Student: The target is ribosome-binding factor A from Schleiferiaceae, with this sequence: MKANRVARVESFLQEEFGSLFQKIGKNTFPGVLISVTAVKITPDLSIARIYLSVFPYEKHKDVKLYLDENYVAIKQEAAKLVGKHLRIMPDLHFLIDEAFEKEAEIDKLLKEGGENPIK

The starting minibinder is: SAKEKRRRLLLLMKKAVRAAARWAREPRNAKAYERHVEAARELARFALEMYPDDREIRRVAERIINGNPDDEDAEELVSLLLAQ

Co-folded model of the target and the binder:
């Protein structure tokens, strides 16, 4: 029951924030694709962690800086999208999904060690 | 050897990154959570062995070992280790 509600809210937020970040990418970062890869929300709906994929990855620091500097405005836009579905707007934590790039960096370091570490 | 220890560290870092990412995509998957915690703690213990005097590594690693690490904790530790 409560787990089903949390899952429904996470799916709804992922869809709505996907739309929001597509617009941000188009309007503020031409040539950059910003996607929502996951949403994790606390059971009391007070905190939402929004995981973002940024392509090309080299732009991720610029995107993160923009999100941090414009947090209030972005939260206000998010509230317009979801406010009638949530009584209290959750605190938003934007996290760049860096897993692929970190794995690639680690693999490069393993290869620079001079030997194939897998074999 | 130092080369073998660094290779092991990098392999543990890769394991921790993959486990944290899988759990982030499947937040209700209890097995994914268990694998994330296991990988993060294994990395944290080895990081303390390799860098016993690094204050930031110690702070993050001890938080992971002594608590229930989220995926951000693993990400933070990996970032600190990549800077070494």
């Amino acid at each position: 029951m409560k787990a089903n509600r949390v899952a429904r809210v996470e799916s709804f937020l992922q869809e709505e924030f996907g739309s929001l970040f597509q617009k941000i990418g188009k309007n503020t970062f031409p040539g950059v694709l910003i996607s929502v890869t996951a949403v994790k929300i606390t059971p009391d709906l007070s905190i939402a962690r929004i995981y973002l994929s940024v392509f090309p990855y080299e732009k991720h620091k610029d995107v993160k800086l923009y999100l941090d500097e414009n947090y209030v405005a972005i939260k206000q836009e998010a509230a317009k999208l979801v406010g009638k579905h949530l009584r209290i707007m959750p605190d938003l934590h934007f996290l760049i999904d860096e897993a692929f790039e970190k794995e690639a960096e680690i693999d490069k370091l393993l290869k620079e060690g001079g030997e194939n570490p897998i074999k | 050897s130092a080369k073998e220890k660094r290779r092991r560290l990098l392999l543990l870092m890769k394991k921790a990154v993959r486990a944290a990412a899988r759990w982030a995509r499947e937040p209700r998957n209890a097995k994914a959570y268990e694998r994330h915690v296991e990988a993060a703690r294994e990395l944290a213990r080895f990081a303390l062995e390799m860098y016993p005097d690094d204050r930031e590594i110690r702070r993050v690693a001890e938080r992971i070992i002594n608590g229930n690490p989220d995926d951000e904790d693993a990400e933070e530790l990996v970032s600190l280790l990549l800077a070494q």

Tutor: The structures and binding effects that follow are all computed, not measured, so they may be mistaken.

Student: What happens if we change the binder's glutamate 75 to leucine?

Tutor: Computed binding stays about level, so we keep the starting design. Glu75, on the binder's fourth helix, lies against the target's Lys102 and forms a salt bridge with it. Leucine gives up the charge pairing but still touches that lysine, which suggests the salt bridge is dispensable.

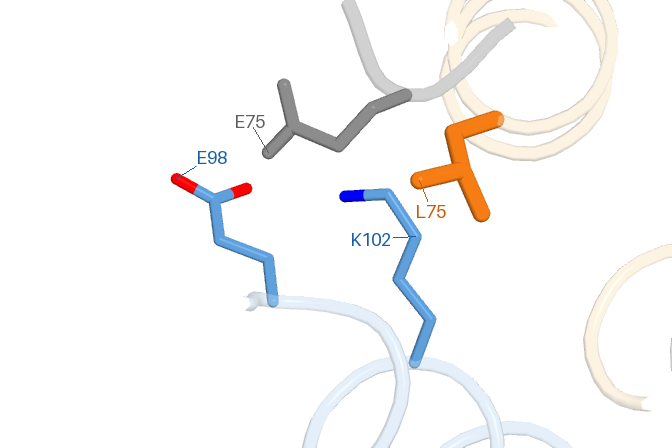
Glutamate 75 to leucine near the target's Glu98 and Lys102, with the old side chain in gray, the new one in orange and target residues in blue. In every panel, a dashed line is a polar contact in that particular model; the text counts only contacts that most of the models share.

Student: What about glutamate 72 to proline, in the same helix?

Tutor: The predicted effect is neutral, and the edit is left out. Glu72 rests against the target's Leu95, whereas proline meets the target's Arg49. Proline often disturbs helices, but it may be tolerated here because it sits near the helix's beginning.

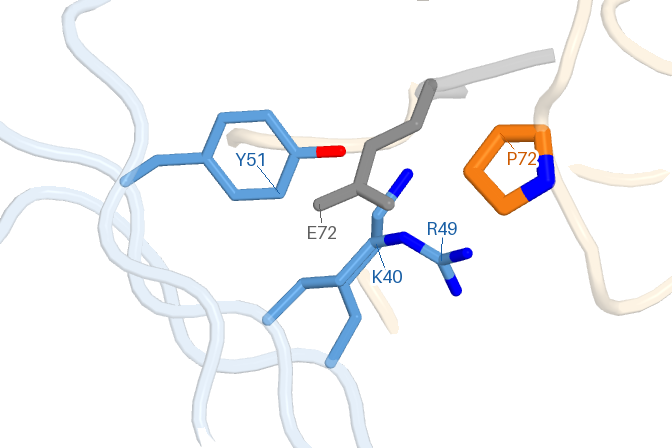
Glutamate 72 to proline near the target's Lys40, Arg49 and Tyr51, with the old binder overlaid on the new pose.

Student: And valine 78 to lysine?

Tutor: Predicted affinity falls, so valine stays. Val78, also on the fourth helix, only grazes the target's Lys102 and Ile106. The mutant has no reliable modelled placement on the target, so its contacts can't be read. A long, positive side chain may fit poorly between another lysine and a hydrophobic residue, but that is a guess.

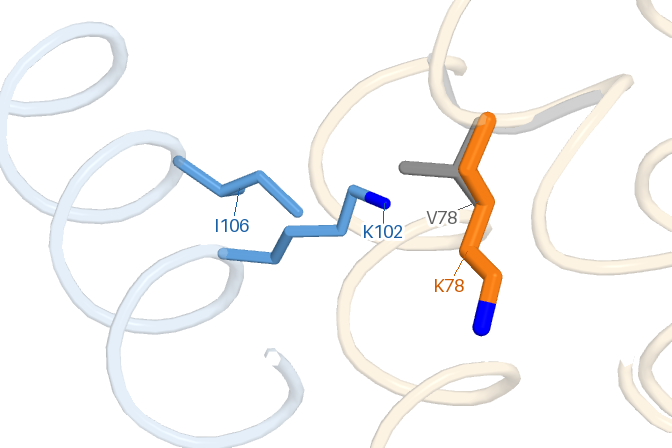
Valine 78 to lysine near the target's Lys102 and Ile106, with the mutant overlaid on the earlier design's pose.

Student: How does proline 27 to aspartate do?

Tutor: It is about even with the starting design by the score, and isn't kept. Pro27, in the loop after the first helix, touches the target's Lys40, while aspartate finds no lasting partner. The binder's Arg28 leaves the target's Ala7 and approaches the like-charged Arg49, and the binder's Asp71 loses its salt bridge to Lys40. Meanwhile the binder's Arg25 gains contact with the target's Asp97, which may partly compensate.

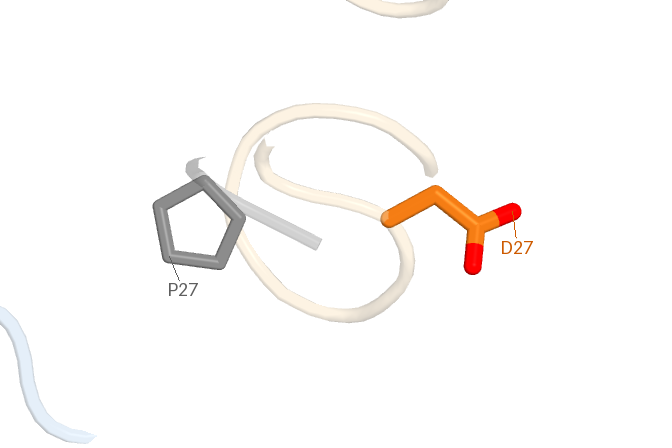
Proline 27 to aspartate, with the old binder overlaid on the new pose and no target residue near enough to draw.

Student: What does glutamate 75 to methionine do?

Tutor: Computed binding goes up, and this mutant becomes the best design so far. Like leucine, methionine gives up the salt bridge while staying against the target's Lys102, but it also reaches the target's Ala99. Since leucine brings no gain, removing the charge seems insufficient. The longer, flexible side chain probably settles better along this target helix.

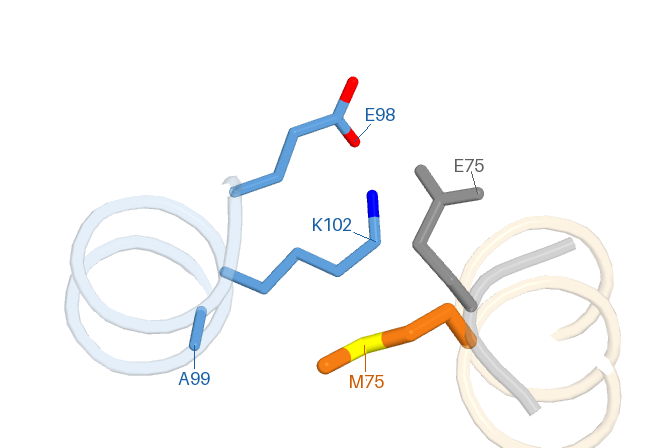
Glutamate 75 to methionine beside the target's Glu98, Ala99 and Lys102.

Student: With Met75 in place, what about arginine 25 to threonine?

Tutor: That edit is computed to be unfavorable, and we keep arginine. In the best design so far, Arg25 reaches from the end of the first helix to form a salt bridge with the target's Asp97. Threonine is short and uncharged, and merely brushes the target's Thr37 and Ala38. Losing the charge pair is the likely cost.

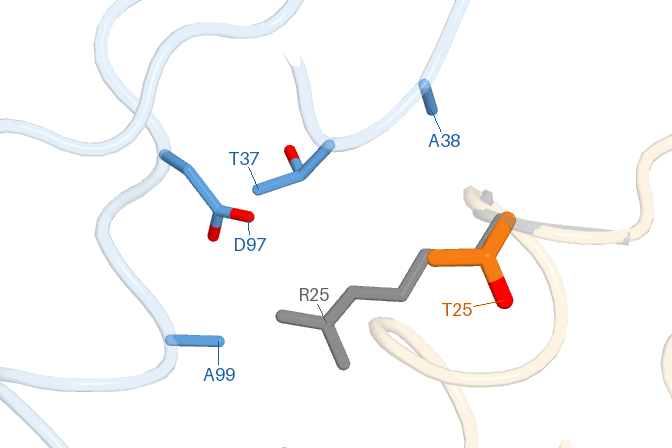
Arginine 25 to threonine near the target's Thr37, Ala38, Asp97 and Ala99.

Student: And glutamate 72 to glutamine?

Tutor: Predicted affinity rises, so Gln72 joins Met75 in the best design so far. Just before this edit, Glu72 touches the target's Leu95 and has a salt bridge with its Arg49. Glutamine keeps neither and only skims the target's Tyr51, while the binder's Met75 gains contact with the target's Glu98. The contacts don't readily explain the gain. Proline also removes the charge here without helping, so neutrality alone is unlikely to be the reason.

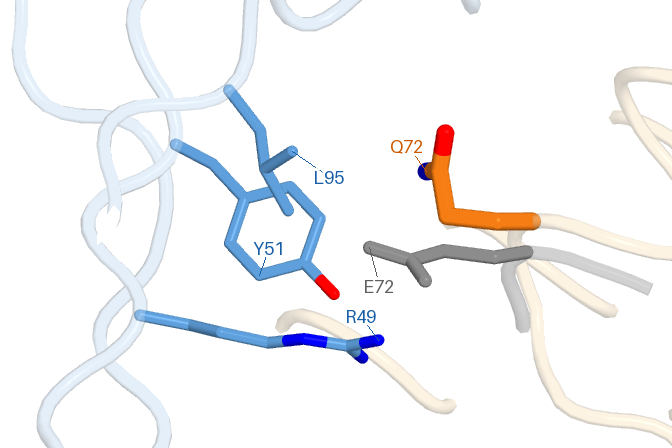
Glutamate 72 to glutamine near the target's Arg49, Tyr51 and Leu95.

Student: What happens with arginine 25 to serine?

Tutor: Computed binding goes down sharply, and the edit is discarded. The salt bridge to the target's Asp97 disappears, and serine holds no consistent contact. The binder's Asp70 and Asp71 also lose salt bridges to the target's Lys40 and Arg49, respectively, and the binder's Met75 leaves the target's Glu98. Arg25 may help hold this whole region in position.

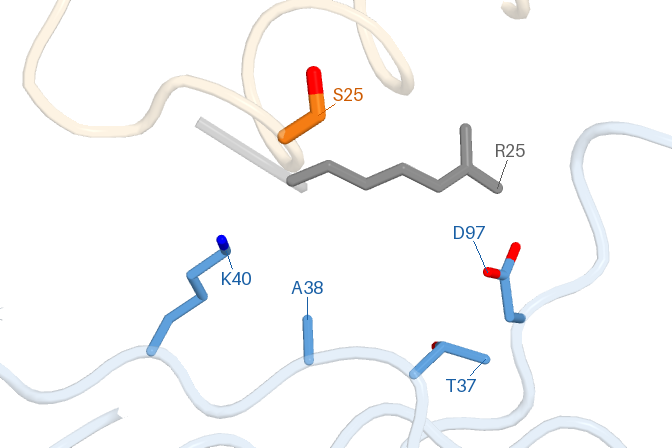
Arginine 25 to serine near the target's Thr37, Ala38, Lys40 and Asp97.

Student: What about arginine 25 to tyrosine?

Tutor: The predicted effect is strongly negative, so Arg25 remains. Tyrosine leans on the target's Lys40 instead of pairing with its Asp97. The binder's Lys3 loses a hydrogen bond to the backbone of the target's Gly113, and Met75 again leaves Glu98. Small and large uncharged replacements all do worse, which points to a need for positive charge with enough reach.

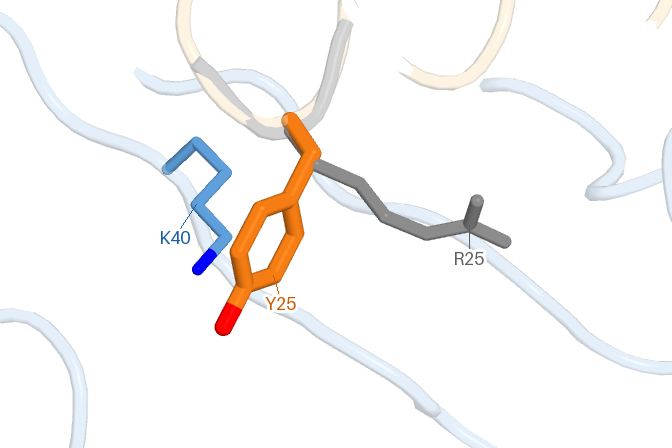
Arginine 25 to tyrosine by the target's Lys40, with the old binder overlaid on the new pose.

Student: How about arginine 28 to lysine?

Tutor: This mutant is inferior by the score, and we set it aside. From its loop, Arg28 forms a salt bridge with the target's helical Glu10. Lysine keeps the charge but rests on the target's Ala7 without making that bridge, and the binder's Met75 loses the target's Glu98. Arginine's longer reach and broad charged tip probably suit the geometry better.

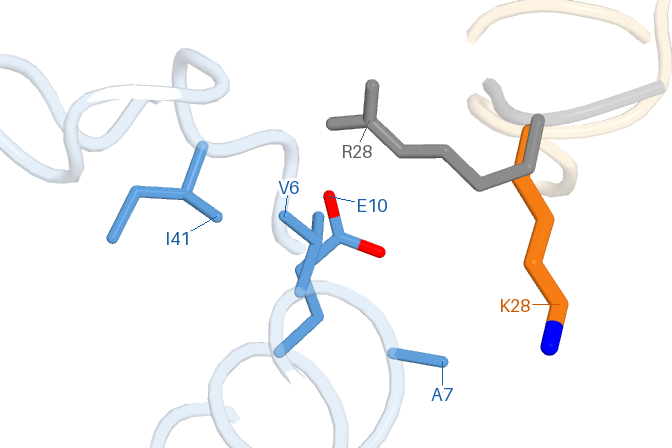
Arginine 28 to lysine near the target's Val6, Ala7, Glu10 and Ile41.

Student: And aspartate 70 to phenylalanine?

Tutor: Predicted affinity falls steeply, so aspartate is retained. Asp70, in the loop before the fourth helix, pairs with Lys40 and Arg49 on the target's strands. Phenylalanine makes no stable contact, and the binder's neighboring Asp71 loses its bridge to Arg49. The binder's Lys3 and Met75 also lose their links to the target's Gly113 and Glu98. This positive patch appears to need an acidic partner.

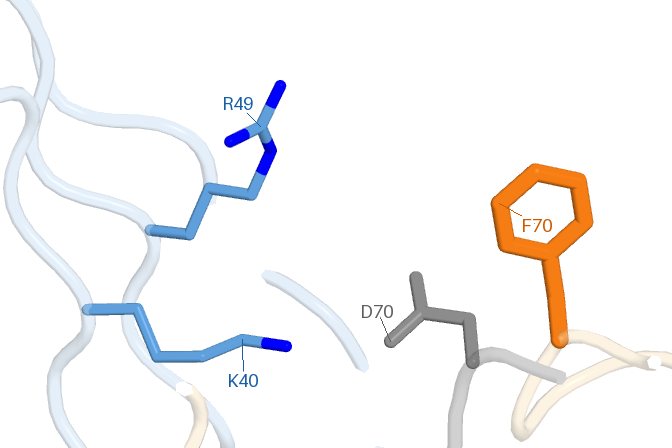
Aspartate 70 to phenylalanine near the target's Lys40 and Arg49.

Student: What does arginine 7 to phenylalanine do?

Tutor: Computed binding hardly moves, and the edit isn't adopted. Arg7, early in the first helix, lies against the target's Leu110. The ring keeps that contact and adds Asn116 and Pro117 in the target's tail, while the binder's Lys3 loses its hydrogen bond to the target's Gly113. These changes may cancel, or contact with a chain end may be worth little.

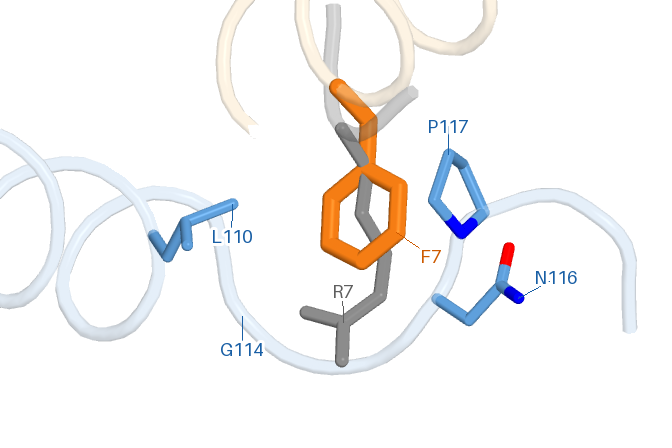
Arginine 7 to phenylalanine near the target's Leu110, Gly114, Asn116 and Pro117.

Student: And leucine 82 to phenylalanine?

Tutor: Predicted affinity is essentially unchanged, so leucine stays. Leu82, near the end of the fourth helix, touches the target's Glu105. Phenylalanine also spreads over the target's Lys102, Ile106 and Leu109, but the binder's Lys3 and Met75 let go of the target's Gly113 and Glu98. A wider footprint at one position need not improve the whole interface.

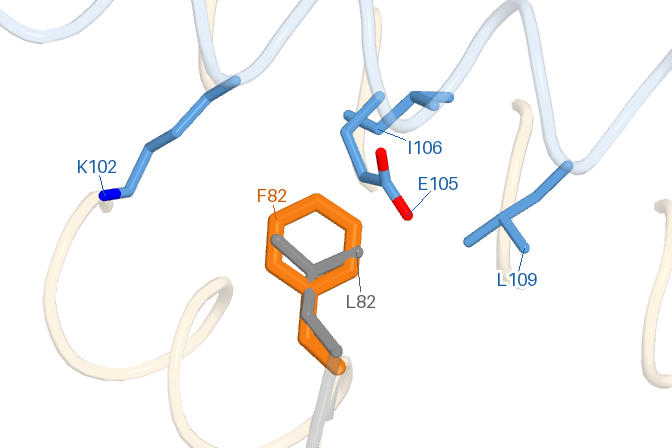
Leucine 82 to phenylalanine beside the target's Lys102, Glu105, Ile106 and Leu109.

Student: What about alanine 24 to proline?

Tutor: It is computed to be highly unfavorable, and we drop it. Ala24, late in the first helix, sits against Tyr51 on a target strand, and so does proline. However, the binder's Arg28 loses its salt bridge to the target's Glu10, and the binder's Asp70 and Asp71 lose theirs to the target's Lys40. Proline lacks the backbone hydrogen that a helix needs here, so it may distort the helix and displace nearby charged groups.

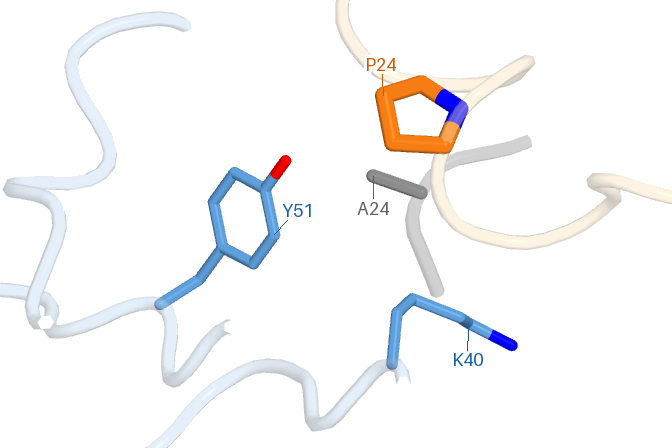
Alanine 24 to proline near the target's Lys40 and Tyr51.

Student: And alanine 24 to phenylalanine?

Tutor: The predicted effect is positive, and Phe24 enters the best design so far alongside Gln72 and Met75. The ring keeps alanine's contact with the target's Tyr51 and extends to its Asp97, although the binder's Lys3 loses its hydrogen bond to the target's Gly113. Phenylalanine probably covers surface that alanine leaves open and, unlike proline, preserves the helical backbone.

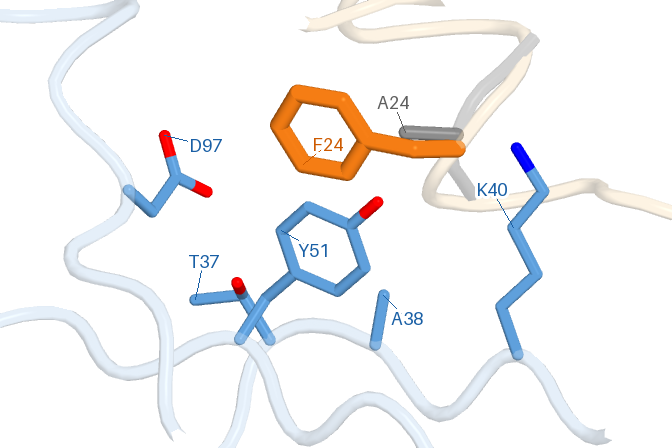
Alanine 24 to phenylalanine among the target's Thr37, Ala38, Lys40, Tyr51 and Asp97.

Student: How does arginine 6 to glutamine fare on that design?

Tutor: The score puts them roughly level, so we keep arginine. Arg6, early in the first helix, has only a glancing contact with the target's Leu109, and glutamine has no regular partner. The binder's Met75 picks up the target's Ala99, while the binder's Trp23 leaves the target's Lys40. Position 6 seems too peripheral to matter much.

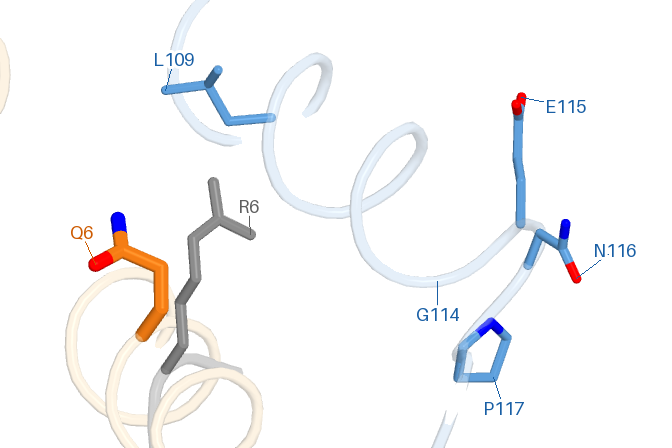
Arginine 6 to glutamine near the target's Leu109 and its tail from Gly114 to Pro117.

Student: What happens with aspartate 71 to valine?

Tutor: Computed binding goes down a long way, and the edit is rejected. Asp71, at the start of the fourth helix, forms salt bridges with the target's Lys40 and Arg49, and both touches and hydrogen-bonds to its Tyr51. Valine keeps none of this. The binder's Trp23 and Pro27 also leave Lys40, and its Arg28 parts from the target's Glu10. The binder's Phe24, Met75 and Val78 gain contacts with the target's Leu95, Ala99 and Lys102, respectively, but these apparently can't replace the polar network.

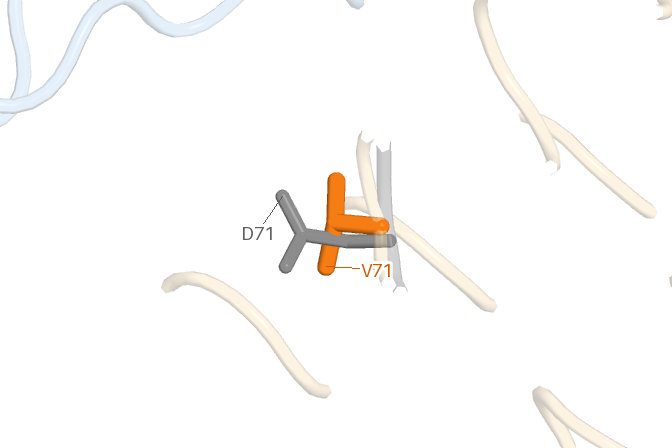
Aspartate 71 to valine, with the old binder overlaid on the new pose and no target residue within drawing range.

Student: What about lysine 14 to methionine?

Tutor: The predicted effect is negligible, and lysine stays. Lys14, midway along the first helix, lies against the target's Ile106 and Asp107 and forms a salt bridge with the latter. Methionine loses the bridge, still touches both residues and adds the target's Glu103. The binder's Met75 also trades the target's Glu98 for Ala99. The added surface contact may offset the lost charge pair.

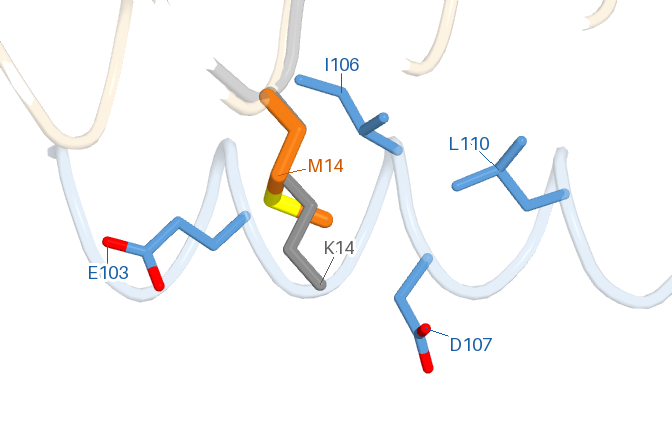
Lysine 14 to methionine beside the target's Glu103, Ile106, Asp107 and Leu110.

Student: And lysine 14 to leucine?

Tutor: Predicted affinity holds about steady, so this edit isn't carried forward either. Leucine touches the target's Glu103 and Ile106 but loses Asp107 altogether. Lysine, methionine and leucine all lay a hydrocarbon stretch against Ile106, which may matter more here than the salt bridge.

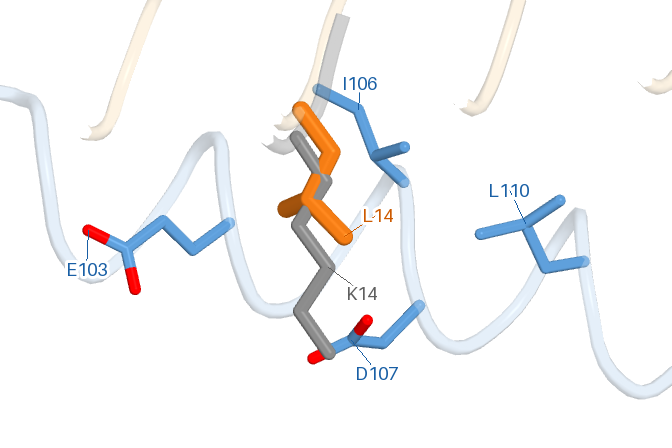
Lysine 14 to leucine beside the target's Glu103, Ile106, Asp107 and Leu110.

Student: Which design comes out best overall?

Tutor: It is the one combining glutamate 75 to methionine, glutamate 72 to glutamine and alanine 24 to phenylalanine. It is far superior to the starting design by the score, and its interface is predicted with confidence.

Its sequence is: SAKEKRRRLLLLMKKAVRAAARWFREPRNAKAYERHVEAARELARFALEMYPDDREIRRVAERIINGNPDDQDAMELVSLLLAQ

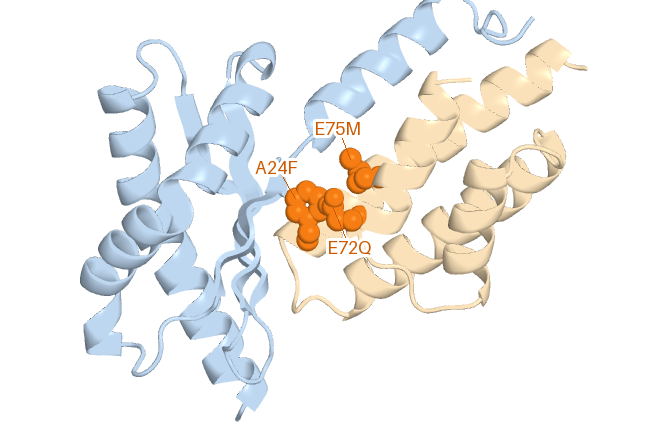
The final complex, with the target in pale blue, the binder in pale orange and the side chains that differ from the start as orange spheres.

Student: So what does this target want from a binder?

Tutor: The predictions favor well-placed charges together with close-fitting nonpolar side chains. The binder's Asp70 and Asp71 meet the target's Lys40 and Arg49, with Asp71 also engaging Tyr51. Arginines at binder positions 25 and 28 pair with the target's Asp97 and Glu10. An aromatic ring at 24 suits the target's Tyr51, a flexible methionine at 75 suits the surface around its Glu98 and Lys102, and glutamine is preferred at 72 for unclear reasons.

The binder's Leu10, Leu11, Met13 and Val17 cover the target helix running from Ala99 to Leu110, though no mutant tests them. Binder positions 6, 7, 14, 27 and 82 tolerate the replacements tried without a predicted gain. The predictions argue against hydrophobic replacements at 70 or 71, uncharged residues at 25, lysine at 28 or 78, and proline at 24.